A nanobody against a Silvimonas isomerase

The nanobody covers a patch of 5-carboxymethyl-2-hydroxymuconate isomerase from Silvimonas where two parts of the chain meet: a loop and its flanking helical residues near the N terminus, and the end of a later helix with the loop that follows. All structures and binding effects here are computed rather than measured, and may be mistaken.

Target sequence: MPNVTLQYTANLAHQFDPAALLARVHQAFADTGEFAMADVKGRAFQIDTFQVGLNEAPEKSFVHVTVATMTTRSAELKQRLGKAIVAVLQDTFRSQFDEITCQLRVEIVPIDPAFYFAG

Starting nanobody: QVQLVESVGGLVQPGDSLRLSCAASGPDFSSRSMAWFRQVPGKEREFVSHINKGGSAYYADSVEGRFTISRDSAKRTVYLQMNTLAPEDTAAYYCAAMEPGIVRIRPPENYDSWGQGTLVTVSS

Computed backbone of the complex, before any changes:
Amino acid sequence: MPNVTLQYTANLAHQFDPAALLARVHQAFADTGEFAMADVKGRAFQIDTFQVGLNEAPEKSFVHVTVATMTTRSAELKQRLGKAIVAVLQDTFRSQFDEITCQLRVEIVPIDPAFYFAG
Amino acid sequence: QVQLVESVGGLVQPGDSLRLSCAASGPDFSSRSMAWFRQVPGKEREFVSHINKGGSAYYADSVEGRFTISRDSAKRTVYLQMNTLAPEDTAAYYCAAMEPGIVRIRPPENYDSWGQGTLVTVSS
Repeated sequence: MPNVTLQYTANLAHQFDPAALLARVHQAFADTGEFAMADVKGRAFQIDTFQVGLNEAPEKSFVHVTVATMTTRSAELKQRLGKAIVAVLQDTFRSQFDEITCQLRVEIVPIDPAFYFAG
Repeated sequence: QVQLVESVGGLVQPGDSLRLSCAASGPDFSSRSMAWFRQVPGKEREFVSHINKGGSAYYADSVEGRFTISRDSAKRTVYLQMNTLAPEDTAAYYCAAMEPGIVRIRPPENYDSWGQGTLVTVSS
């Protein structure tokens, strides 16, 4: 049910293990106690073509985690989860990259249960 | 803690190939990410390659396309195939195992088990 999408710019490739990062992000879901973990599905994508702002600066990078979850989840739960995932990203990247060179973002988007279908 | 023992390195010519192996003993080899580092005397250990427990491989820019890391769970062994060797590849090569739960693969401090190192010399 929750869908996790991790996107990272190619200039971060070979700096970290995306599977290990997804595992840390999935642990944030587990730590809430609110999810059946078999339903949490993560995927990672390297972004080969990207731009940050108006400049073509090859050192600029970003990591973006999108969490799609049902609209029936409380705002309080989504706030806790989003902050926990931001902390995972900070813990992973901030010792090497500052805010100017690497932007870390987490976005929680709604799933309408009426249009989500399971097989 | 895993115990790691590298194969004997060697003296080779530029353009040659060499394969290193690293035998692991101790618990949980199949659940550990593994890496190769190298060190020139007087310099810090330099990341070469990493292979996670699922078999995904990562490389330093300087070796990508020339080196290949692989693992064999049945033999509890990690390999580094080094092709198109150049004098700049001369170093002591170390096998390492990563602390569980770690995401960043380049820092040597993220590895809790190390081999004794093996010398690879590429002469001209």

Numbering runs sequentially along each chain, with no antibody scheme. The binder's CDR3, from Val103 to Arg106, lies along the target's His14 to Asp17 loop and reaches across to Thr92, Ser95 and Gln96. Binder residues Asn52, Tyr58 and Tyr59 in CDR2 and Glu64 in the framework also meet that loop. Each design is made from the best so far, the parent sequence.

The first design, Ser33→Arg + Tyr59→Ile, is predicted to be a far weaker binder than the parent sequence. Ser33 in CDR1 only grazes the target's Asp17, while Tyr59 hydrogen-bonds through its backbone to His14. The variant cannot be placed reliably on the target, so neither replacement can be singled out.

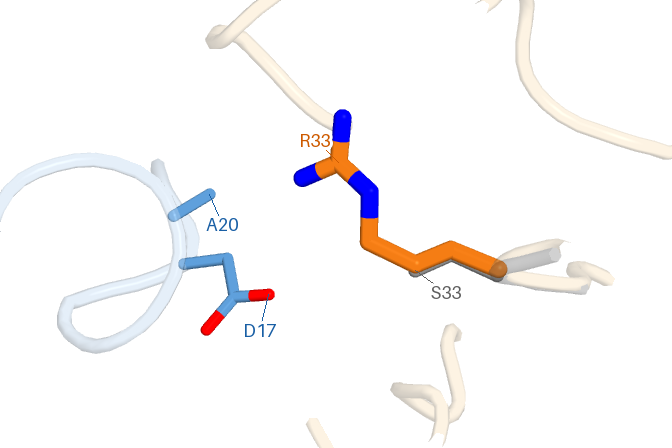
Ser33→Arg overlaid on the parent pose, with the old side chain gray, the new one orange and target residues Asp17 and Ala20 blue. In every panel, a dashed line is a polar contact in that particular model; some don't hold up in repeat predictions, and the text doesn't count them.

The Ser56→Arg design is likely to bind far less avidly than the parent sequence. Ser56 in CDR2 has no steady partner, and arginine only brushes the target's Tyr8, Pro18 and Gln46, while binder Glu64 stops resting against His14. These small changes do not readily explain so large a loss.

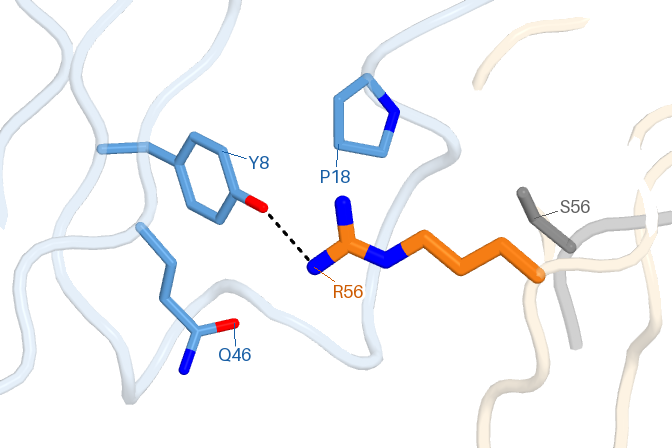
Ser56→Arg with target residues Tyr8, Pro18 and Gln46.

Set against the parent sequence, Gly101→Val + Arg106→Asn comes out far worse in the prediction. Gly101 hardly reaches the target's Arg24, but Arg106 hydrogen-bonds to the His14 backbone and lies against Gln15. No dependable pose emerges. Asparagine may be too short, or valine may restrict the turn of CDR3.

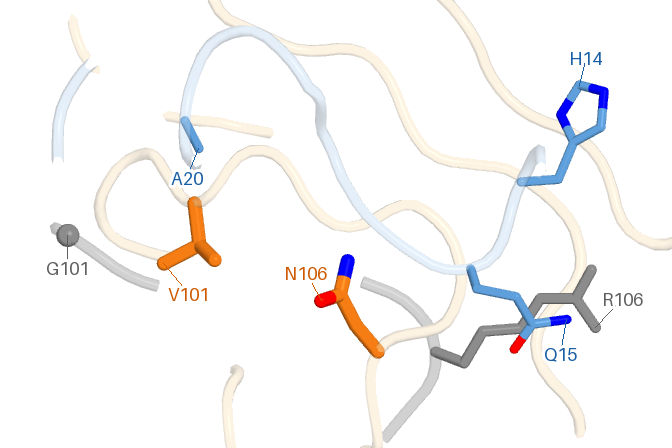
Gly101→Val + Arg106→Asn overlaid on the parent pose, with target residues His14, Gln15 and Ala20.

Modelling suggests that Arg104→Tyr + Arg106→Met greatly loosens binding. In the parent sequence, Arg104 rests on the target's Thr92 and hydrogen-bonds to Ser95 and Gln96, while Arg106 holds His14 and Gln15. Contacts with both halves of the site are altered at once, and without a credible pose their effects cannot be separated.

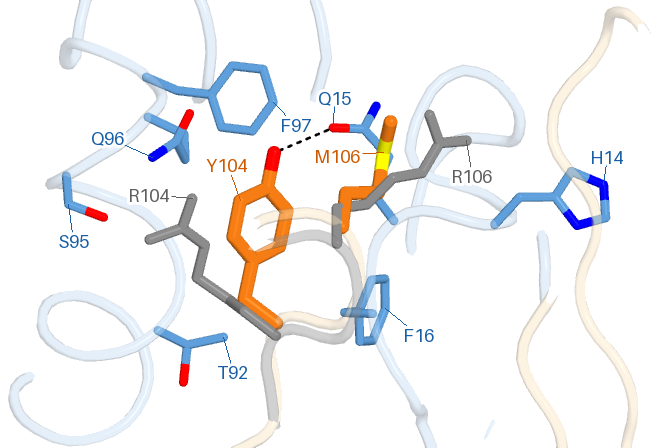
Arg104→Tyr + Arg106→Met with target residues His14, Gln15, Thr92, Ser95 and Gln96.

With Arg104→Leu, the predicted affinity rises. Leucine gives up the hydrogen bonds to the target's Ser95 and Gln96 and settles against Thr92, Phe93 and Gln96. Binder Pro107 now meets Gln96 too, although Glu64 loses its packing with His14. A compact hydrophobic side chain probably suits this partly aromatic spot better than a flexible, charged one. Leu104 is carried forward.

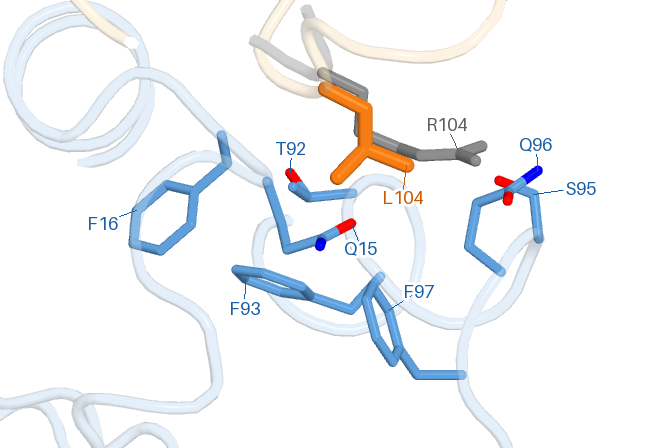
Arg104→Leu with target residues Thr92, Phe93, Ser95 and Gln96.

The computed effect of Val103→Tyr + Pro107→Thr is strongly unfavorable. Val103 sits among the target's Phe16, Ala20, Leu21 and Thr92, with a backbone-to-backbone hydrogen bond to Asp17, and Pro107 leans on Gln96. The variant has no reliable pose. Tyrosine may overfill the hollow, though removing proline could also unsettle the loop.

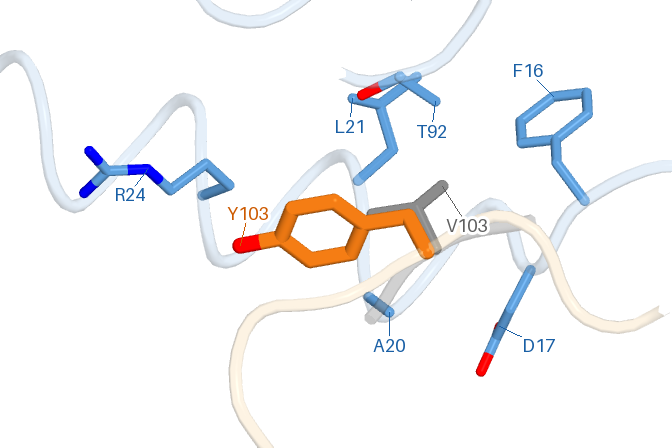
Val103→Tyr with target residues Phe16, Asp17, Ala20, Leu21 and Thr92.

Built from the parent sequence, Gly101→Leu is predicted to be neither stronger nor weaker. A glancing contact with the target's Arg24 gives way to packing against Ala23. There appears to be room for a side chain here but little to gain from it, and Gly101 stays.

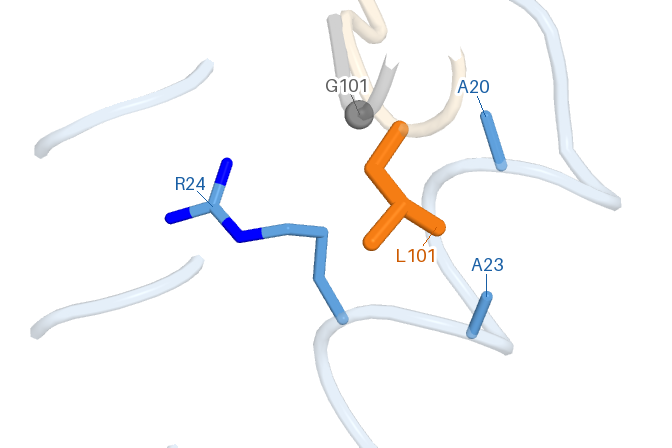
Gly101→Leu with target residues Ala20, Ala23 and Arg24.

The Ile105→Val + Arg106→His design is expected to bind far less avidly than the parent sequence. Ile105 spans the target's His14, Gln15, Phe16 and Asp17. Valine keeps the backbone hydrogen bond with Gln15 but covers only Gln15 and Phe16, whereas histidine retains arginine's contacts with His14 and Gln15. The reduced packing may contribute, but neither replacement is tested alone.

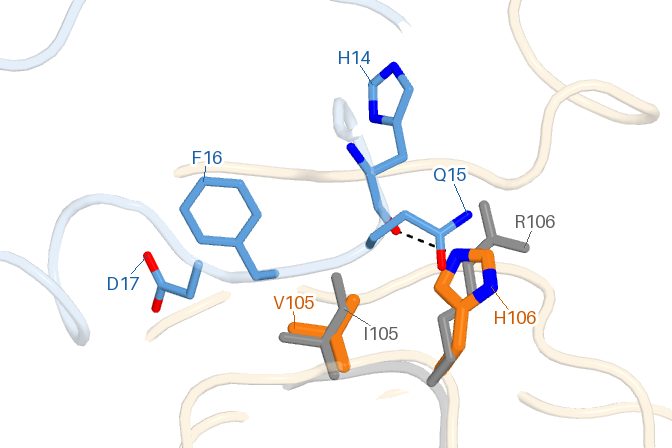
Ile105→Val + Arg106→His with target residues His14, Gln15, Phe16 and Asp17.

Compared with the parent sequence, Tyr59→Asn is computed to be worse. The backbone hydrogen bond to the target's His14 survives, but binder Glu64 loses its own bond to that histidine. The tyrosine ring may help position this stretch of the nanobody, even though its direct contact uses only the main chain.

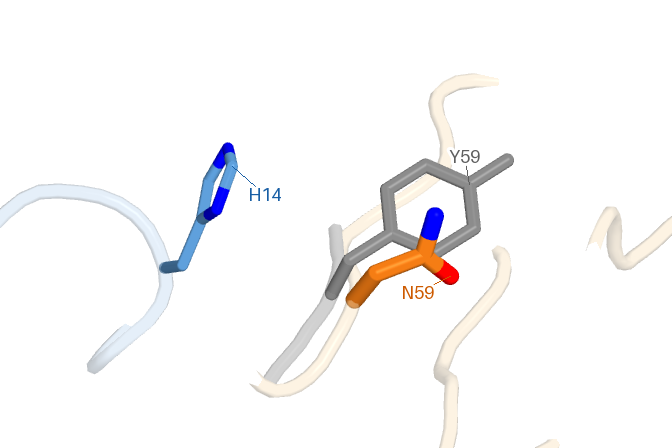
Tyr59→Asn with target residue His14.

The modelled complex suggests that Tyr59→His + Leu104→Thr loosens binding considerably. Again position 59 keeps its backbone bond to the target's His14 while the bond from Glu64 disappears. Threonine merely skims Gln15, Phe16 and Thr92, abandoning leucine's fit against Thr92, Phe93 and Gln96. It may be too small and polar, although both replacements could contribute.

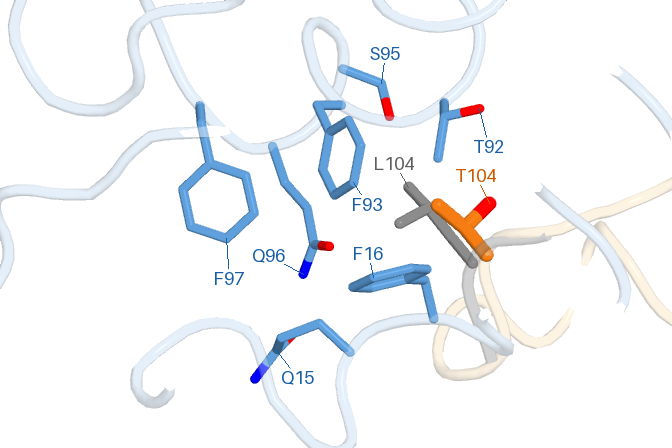
Leu104→Thr with target residues Gln15, Phe16, Thr92, Phe93 and Gln96.

With Ser56→Arg + Tyr58→Trp, the modelled affinity rises. Tyr58 lies against the target's His14, Asp17 and Pro18. Tryptophan keeps His14 and Asp17 and adds a hydrogen bond to the Ala13 backbone, presumably through its indole NH. Arg56 just reaches Tyr8 and Pro18, where serine had no steady contact. The gain comes despite His14 losing its hydrogen bonds with binder Tyr59 and Glu64 and its packing with Ile105, so those contacts seem dispensable in this setting. Since Arg56 alone was harmful in an earlier parent, tryptophan is a plausible source, but it is never isolated and the two may cooperate. Both are carried forward.

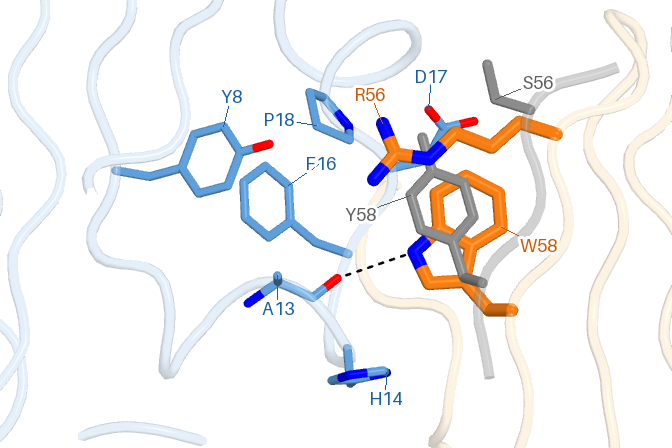
Ser56→Arg + Tyr58→Trp with target residues Tyr8, Ala13, His14, Asp17 and Pro18.

For Val103→Gly, the predicted effect is strongly unfavorable. Glycine removes the side chain that fills the space among the target's Phe16, Ala20, Leu21 and Thr92, and no convincing pose remains. It could in principle still make the backbone bond to Asp17, so the likely cost is lost hydrophobic burial, perhaps with a floppier loop.

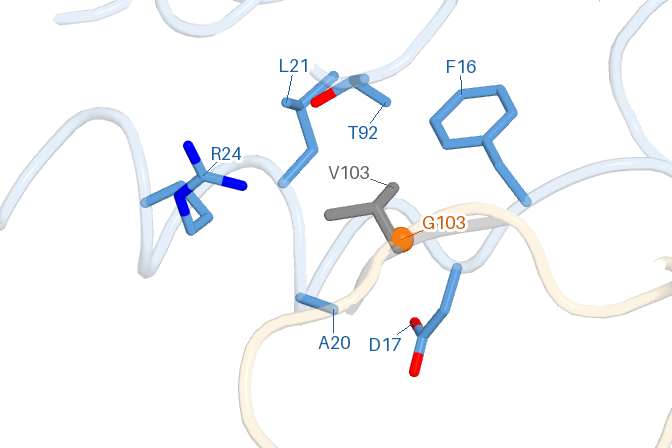
Val103→Gly overlaid on the parent pose, with target residues Phe16, Ala20, Leu21 and Thr92.

The Ile102→Ala design is predicted to be a stronger binder than the parent sequence. Both side chains at this CDR3 position only graze the target's Ala20, so the contacts do not explain the gain. A smaller residue may let the loop settle more easily. Ala102 joins the parent sequence.

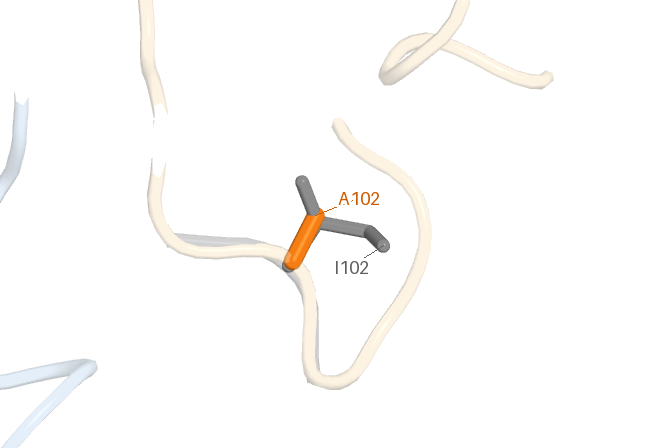
Ile102→Ala, with no target residue close enough to be drawn.

The Ala102→Val + Val103→Leu design is likely to bind far less avidly than the parent sequence. Val102 loses alanine's faint contact with the target's Ala20. Leu103 still meets Ala20, Leu21 and Thr92 but loses Phe16 and the backbone bond to Asp17, and new contacts from binder Leu104 to Gln15 and Phe97 do not compensate. The longer side chain may lift the backbone off the target, though restoring a branched residue at 102 could also hurt.

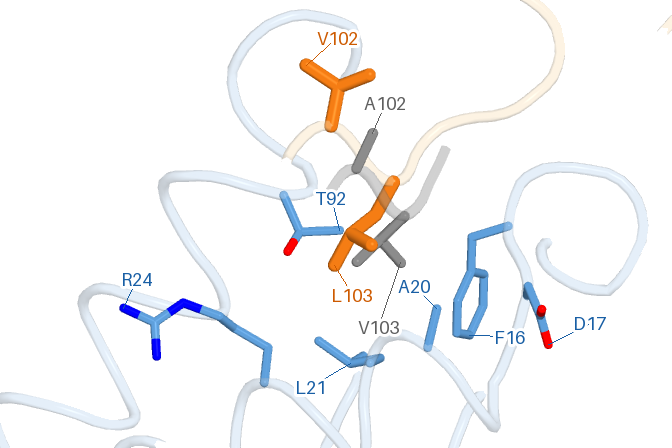
Ala102→Val + Val103→Leu with target residues Phe16, Asp17, Ala20, Leu21 and Thr92.

Against the parent sequence, Ser33→His + Arg106→Lys is worse in the prediction. Histidine, like serine, only brushes the target's Asp17, and now Ala20 as well. Lysine keeps the positive charge but loses the hydrogen bond to the His14 backbone and scarcely meets Gln15. This hints that arginine's shape and hydrogen bonding matter beyond its charge, although His33 may share the blame.

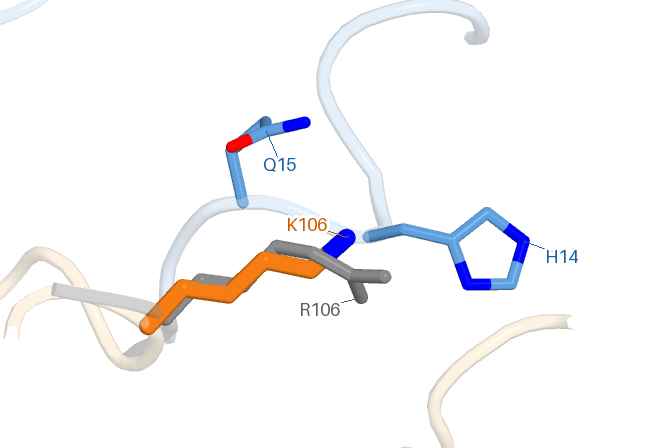
Arg106→Lys with target residues His14 and Gln15.

Modelling indicates that Ile105→His greatly loosens binding. Isoleucine lies against the target's Gln15 and Phe16 and pairs its backbone with Gln15, while the variant cannot be placed with confidence. A flat, polar ring is probably a poor substitute for an aliphatic side chain in this close fit.

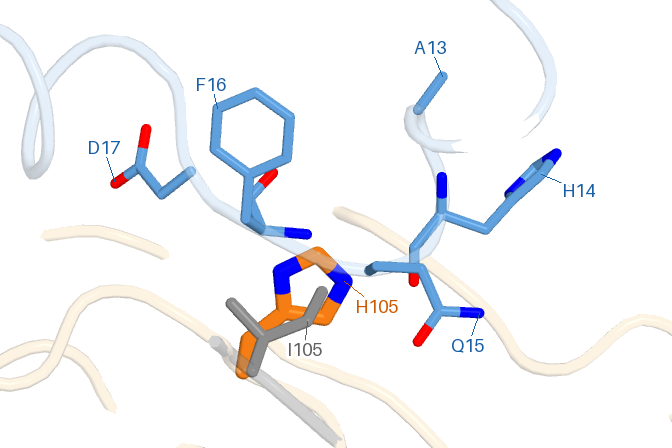
Ile105→His overlaid on the parent pose, with target residues Ala13 through Asp17.

The best design overall carries Ser56→Arg + Tyr58→Trp + Ile102→Ala + Arg104→Leu. It is predicted to bind far better than the starting nanobody, and its interface is modelled with confidence.

Final nanobody: QVQLVESVGGLVQPGDSLRLSCAASGPDFSSRSMAWFRQVPGKEREFVSHINKGGRAWYADSVEGRFTISRDSAKRTVYLQMNTLAPEDTAAYYCAAMEPGAVLIRPPENYDSWGQGTLVTVSS

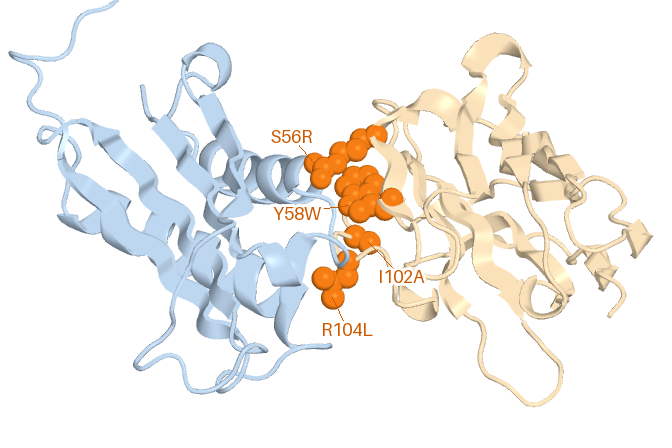
The final complex, with the target pale blue, the binder pale orange and the side chains that differ from the start as orange spheres.

On this target, the predictions favor a CDR3 that pairs its backbone with the target's Gln15 and Asp17 and presents closely fitted aliphatic side chains: Val103 in the hollow by Phe16 and Leu21, Leu104 against Thr92 and Phe93, and Ile105 along Gln15 and Phe16. Around these they favor a small residue at binder position 102, Arg106 reaching the target's His14 backbone, and Pro107 beside Gln96. In CDR2, the preferred arrangement keeps Asn52 bonded to the target's Asp17, retains Tyr59, and has Trp58, accompanied by Arg56, bonding to the Ala13 backbone.

The predictions argue against glycine at binder position 103, histidine at 105, asparagine at 59, and Arg56 on its own. Less certainly, because the evidence comes from paired replacements, they also discourage enlarging Val103, shortening Ile105, putting threonine or tyrosine at 104, and replacing Arg106, even with lysine.